Biochemist: The target is a KTSC domain-containing protein from Alphaproteobacteria, with this sequence: MFISPKYVPDAQWDPERWNGLSQEEAMEQMPGDVVMELGEEIASQSWRNGSWSNVYEYNGKFYSFDEVDMVEFDSPQDAFKRANIGRNDFDEIDSQYVDSKYKHLV

The starting minibinder is: SVLDEIRRMADETVKDVEDPEVAEHVRNRAEEIVDETKRQIDEIRRRLGGSDEGREAIELALANARFRVMVFLKRFKKNNGKREARLARQ

In silico complex, binder last:
């Protein structure tokens, strides 16, 4: 289901909020904003030096954020790895959230 | 210049950040984007010189850099608020 549909259910899509863009157009032009607005944050982590990362689940895919760039993955394991969720060898973790559904991946 | 604008955007974003290590991190990330963009521009100049194609590629690289920094700083504001809330509960 999530792989085949090009969009999440449109009941939550408001074209006025997105400057008249369709969901497909918004995902093409500003995919990070769409994922952050409509996706579910399944992990968030910060380190003592101020750096952070996040992972979202949206429309059957997983998106890792490294402060600047977003990368799409088919699996939460790969998204967590790219986002360094649980990693503390370069700096101490000072804040962490992981959705209970995915805690076994940390 | 666009690169100077990027630095000003970072400075404005962190002016109210009390932890100097966090403020320094944000400035450093913005500077990394600047440095990466400078390298991209240098490569475009080596490959394309002063051609119209080269000028268009440079303009696109600069626009992309500005956009990436805007997105970064927007995300910083949101995530720093979440971080502070989590630390306050500890």
């Amino acid at each position: 289901m999530f792989i085949s549909p090009k969009y999440v259910p449109d009941a939550q899509w408001d074209p006025e909020r997105w400057n008249g863009l369709s969901q497909e157009e918004a995902m093409e032009q500003m995919p990070g904003d769409v994922v952050m607005e409509l996706g579910e944050e399944i992990a968030s982590q910060s380190w003592r030096n101020g750096s952070w990362s996040n992972v979202y689940e949206y429309n059957g895919k997983f998106y890792s954020f490294d402060e600047v760039d977003m990368v799409e993955f088919d699996s939460p394991q790969d998204a967590f790895k790219r986002a360094n969720i649980g990693r503390n060898d370069f700096d101490e973790i000072d804040s962490q959230y992981v959705d209970s559904k995915y805690k076994h991946l940390v | 210049s666009v690169l100077d604008e990027i630095r000003r955007m970072a400075d404005e974003t962190v002016k109210d950040v009390e932890d100097p290590e966090v403020a320094e991190h944000v400035r450093n990330r913005a500077e990394e984007i600047v440095d990466e963009t400078k390298r991209q521009i240098d490569e475009i100049r080596r490959r394309l010189g002063g051609s119209d194609e080269g000028r268009e590629a440079i303009e696109l690289a600069l626009a992309n850099a500005r956009f990436r920094v805007m997105v970064f700083l927007k995300r910083f504001k949101k995530n720093n608020g979440k971080r502070e809330a989590r630390l306050a509960r500890q």

Structural biologist: All the structures and binding effects here are predicted by computation, and none is measured in a laboratory.

Biochemist: What does V34I + K78I do to the binder?

Structural biologist: That variant ranks better and becomes the current lead. Position 34, in helix 2, has no lasting contact with the target as either residue. Position 78, in helix 3, rests against target M36 before and after. Isoleucine plausibly suits that nonpolar neighbor better than lysine does, but neither mutation is tested alone, so the credit cannot be assigned.

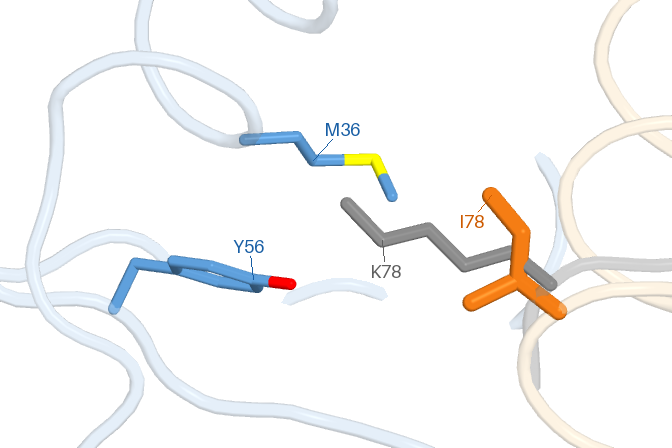
K78I near target M36 and Y56, with the old side chain gray, the new one orange and the target's residues blue. The close-ups each come from a single predicted structure, whose polar contacts are dashed; the text follows the consensus of the predictions, so the two can differ.

Biochemist: How does R75Q compare?

Structural biologist: It is predicted to weaken binding. In helix 3, R75 lies against target M36 and F65 and hydrogen-bonds to the backbone of target V68. Glutamine keeps M36 but otherwise turns to target W52 and N54. New contacts elsewhere fail to compensate, suggesting that arginine's reach or charge matters.

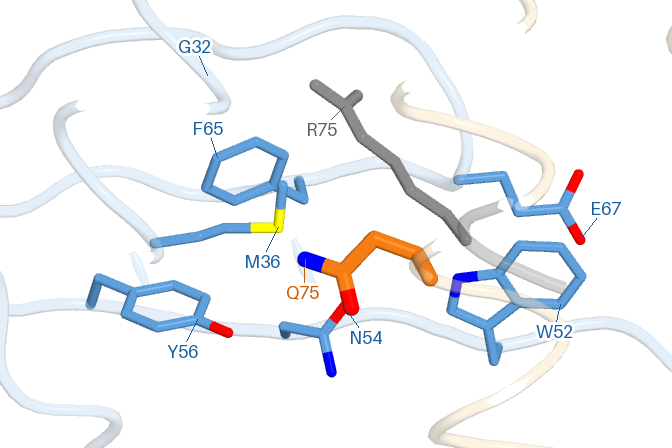
R75Q with target M36, W52, N54 and F65.

Biochemist: What about V22I + F76I?

Structural biologist: Computed binding goes down sharply, and the binder can no longer be placed reliably. In the current lead, V22 in helix 2 touches target G50, while F76 in helix 3 grazes target W52. Crowding at 22 or losing the ring at 76 could be responsible, but the pair cannot be separated.

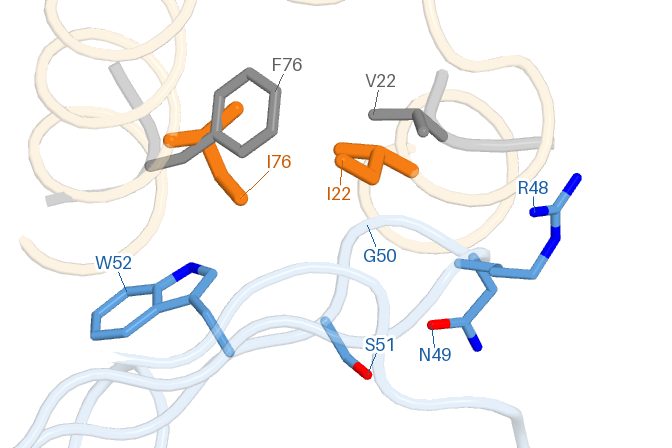
V22I + F76I laid onto the earlier design's pose, near target G50 and W52.

Biochemist: And N79V?

Structural biologist: It ranks worse. N79, in helix 3, sits against target W52 and hydrogen-bonds to target N54. Valine's side chain cannot make that bond, a likely cost, although the variant's placement is too uncertain to describe its contacts.

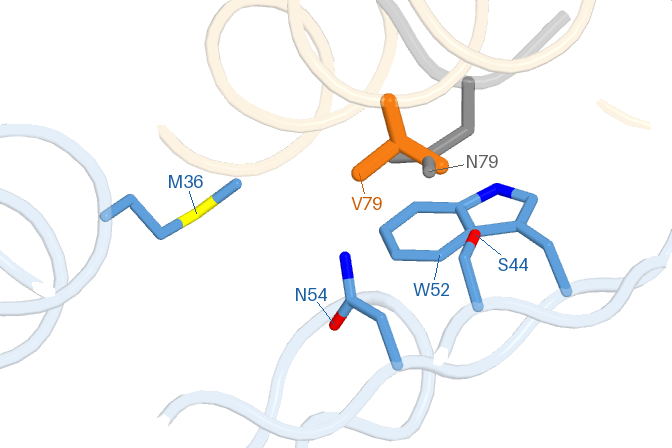
N79V with target W52 and N54.

Biochemist: What happens with R75V?

Structural biologist: This mutation is predicted to diminish binding greatly, and no dependable binding arrangement emerges. Short, branched valine presumably cannot span target M36, F65 and the V68 backbone as arginine does. Like glutamine, it also gives up the positive charge.

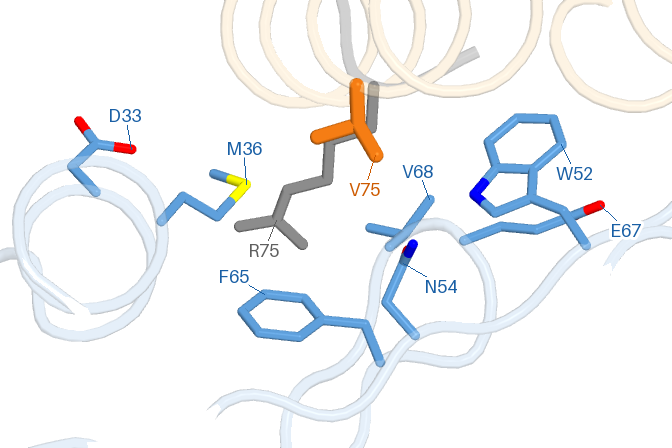
R75V with target D33, M36, F65 and V68.

Biochemist: How does F72Y fare?

Structural biologist: Computed binding goes up, so it joins the current lead. This helix 3 ring moves from touching target E67 and V68 to touching target W52 and V68. Tyrosine preserves the aromatic surface, and its hydroxyl has no evident bonding partner, so the gain may come from how the ring sits. Binder R75 also rearranges, trading its F65 contact and backbone bond for contact with target V68 and a salt bridge to target D33, which binder K74 gives up.

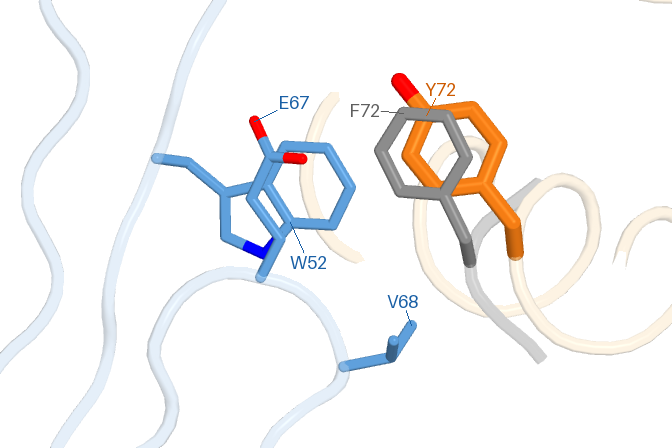
F72Y with target W52, E67 and V68.

Biochemist: What is the effect of R86Y?

Structural biologist: It ranks far worse. Near the end of helix 3, R86 hydrogen-bonds to target S44 and S95 and leans on target Y97. Tyrosine touches target D94 and S95 instead, without those bonds. The binder shifts, and its R75 loses target D33 and V68. A rigid ring seems a poor substitute for a flexible, charged hydrogen-bond donor.

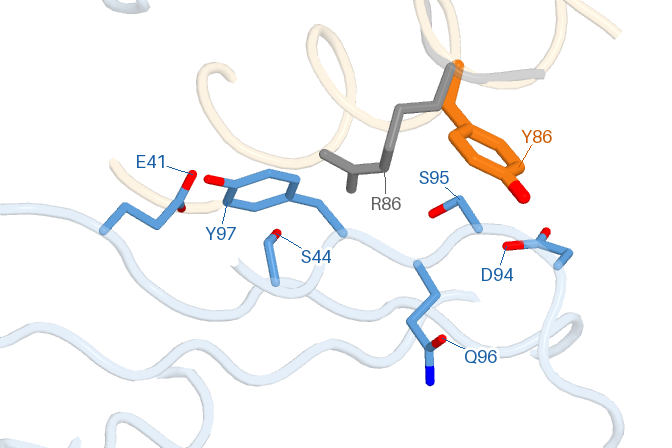
R86Y with target S44, D94, S95 and Y97.

Biochemist: Where does N79H land?

Structural biologist: It is predicted to strengthen binding and is carried forward. Histidine keeps both the contact with target W52 and the hydrogen bond to target N54. I infer that it offers tryptophan a broader flat surface while retaining the polarity valine lacks. Other changes are mixed: binder K74 regains target D33, for instance, while binder K82 loses its salt bridge to target E41.

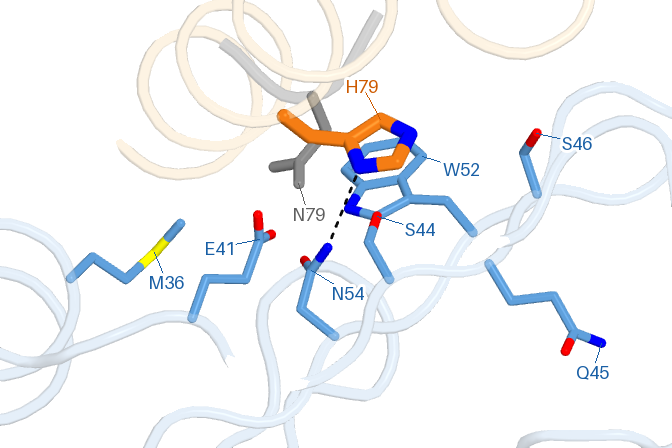
N79H with target S46, W52 and N54.

Biochemist: What does R86S give?

Structural biologist: A large drop in computed binding. In the current lead, R86 forms a salt bridge with target E41 and lies against target Y97. Serine only brushes target S95, and binder R75 loses its salt bridge to target D33. A small polar group apparently supplies neither the reach nor the charge.

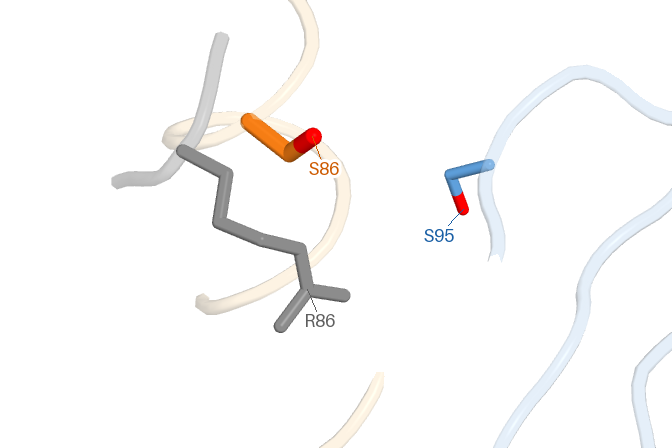
R86S near target S95, with the old binder laid onto the new pose.

Biochemist: And E21S?

Structural biologist: It ranks about the same, so the current lead stays. At the start of helix 2, both glutamate and serine merely skim target R48, N49 and G50. The negative charge seems to contribute little, despite the nearby arginine.

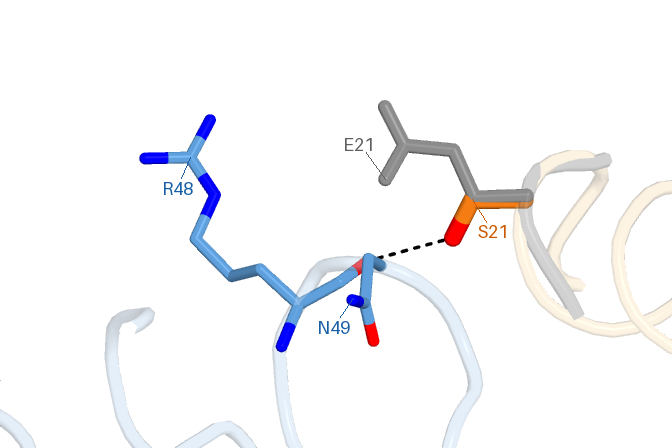
E21S with target R48 and N49.

Biochemist: How does I78R do?

Structural biologist: Binding is predicted to weaken substantially. Arginine still touches target M36 and even adds a hydrogen bond to its backbone, so the contacts do not explain the loss. A compact nonpolar residue may simply suit methionine better, which would also fit the earlier variant that replaces lysine here.

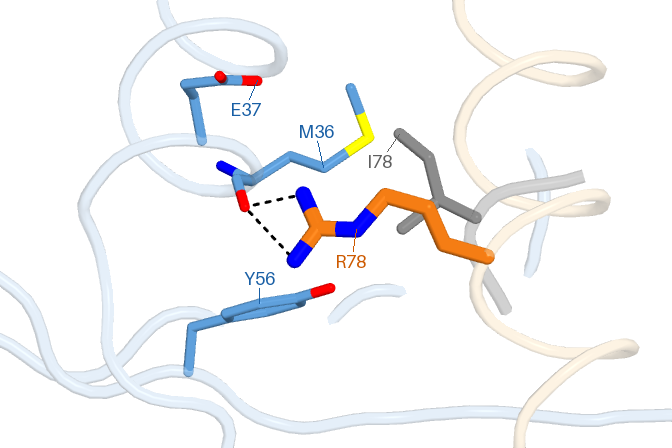
I78R with target M36, E37 and Y56.

Biochemist: What about R83A?

Structural biologist: That variant ranks worse. From helix 3, R83 makes a salt bridge with target D94 and a hydrogen bond to target S95. Alanine has no persistent target contact, so losing those polar links is the probable cause.

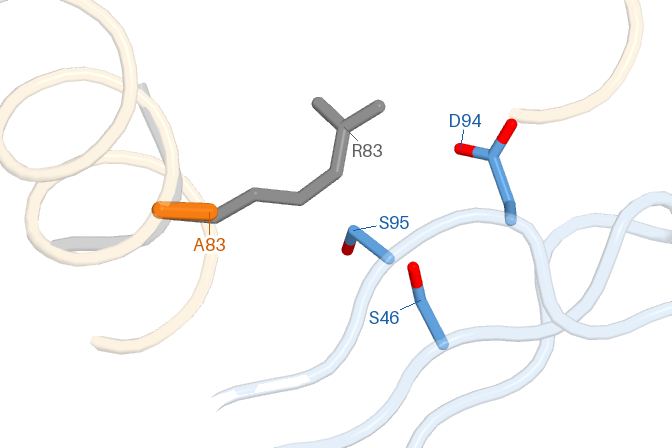
R83A with target S46, D94 and S95.

Biochemist: What comes of R29K?

Structural biologist: Computed binding is essentially unchanged, and the mutation is not kept. R29, in helix 2, forms a salt bridge with target E67, whereas lysine settles on no partner. Either the bridge adds little or a positive charge nearby is enough.

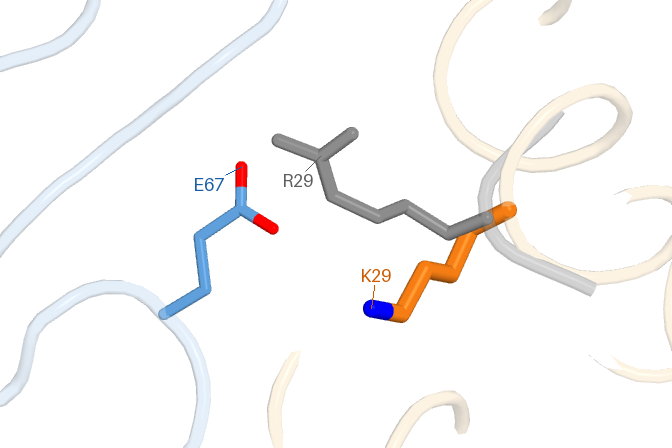
R29K with target E67.

Biochemist: How about K82Y + R86E?

Structural biologist: The pair ranks much worse, and its position on the target is uncertain. It replaces helix 3's K82, which hydrogen-bonds to target Y56, along with R86, the partner of target E41 and Y97. Glutamate at 86 could repel E41, but the bulky tyrosine at 82 may share the blame.

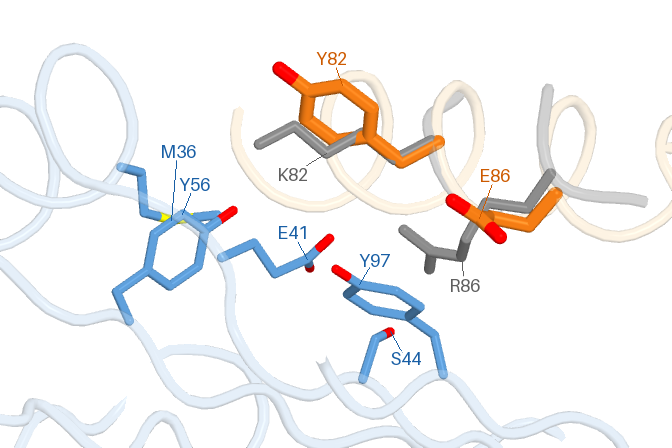
K82Y + R86E laid onto the earlier design's pose, near target E41, Y56 and Y97.

Biochemist: What does E21I change?

Structural biologist: Its rank holds roughly level, leaving the current lead in place. Isoleucine makes firmer contact with target N49, while binder H25 loses some contact with target E67 and binder R75 loses its backbone bond to target V68. With charged, polar and nonpolar residues faring alike, position 21 looks permissive.

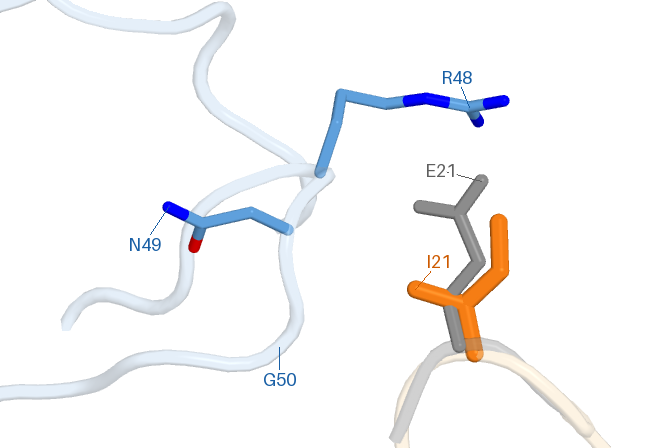
E21I with target R48, N49 and G50.

Biochemist: And K82E + R86L?

Structural biologist: Together they are predicted to diminish binding. E82 exchanges the hydrogen bond to target Y56 for one to target S44, but brings a negative charge close to target E41. L86 touches target S95 and Y97 yet cannot form the E41 salt bridge, and binder H79 loses its bond to target N54. Both mutations plausibly worsen the charge match, though their shares are unknown.

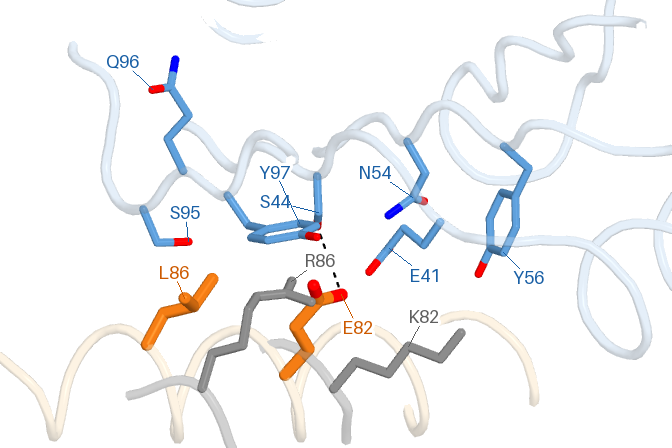
K82E + R86L with target E41, S44, Y56, S95 and Y97.

Biochemist: Which design is best overall?

Structural biologist: The one carrying V34I + F72Y + K78I + N79H. It ranks far better than the start, and its interface is predicted with confidence.

Its sequence is: SVLDEIRRMADETVKDVEDPEVAEHVRNRAEEIIDETKRQIDEIRRRLGGSDEGREAIELALANARFRVMVYLKRFKIHNGKREARLARQ

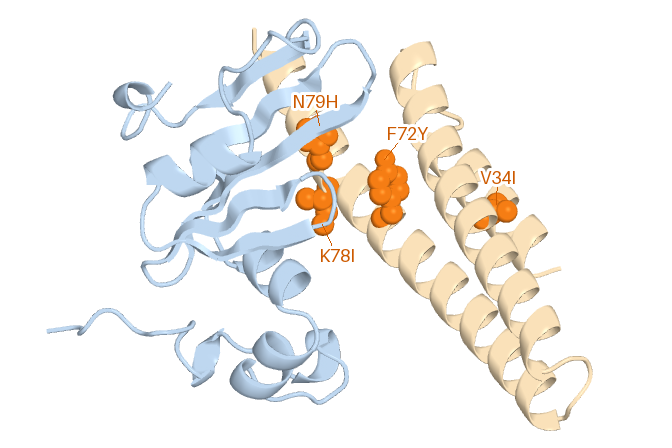
The final complex, with the target pale blue, the binder pale orange and side chains that differ from the start as orange spheres.

Biochemist: So what does this target want from a binder?

Structural biologist: The predictions favor an interface carried mainly by helix 3, with rings and nonpolar contacts around target W52, M36 and V68. That means tyrosine at binder position 72, isoleucine at 78, and histidine at 79, which combines a ring with a hydrogen bond to target N54. F76 also meets W52, though it is never changed alone.

Around that patch, they favor long, positive side chains facing the target's acids: binder R75 toward D33, R83 toward D94, and R86 toward E41 and neighboring Y97. Binder K74 and K82 add links to target D33 and Y56, and H25 in helix 2 bonds to target E67, but their individual worth is untested. Position 21 tolerates varied chemistry, and 29 accepts lysine.

The predictions argue against replacing the arginines at 75, 83 or 86, putting arginine at 78 or valine at 79, and, more tentatively, placing negative charge near target E41.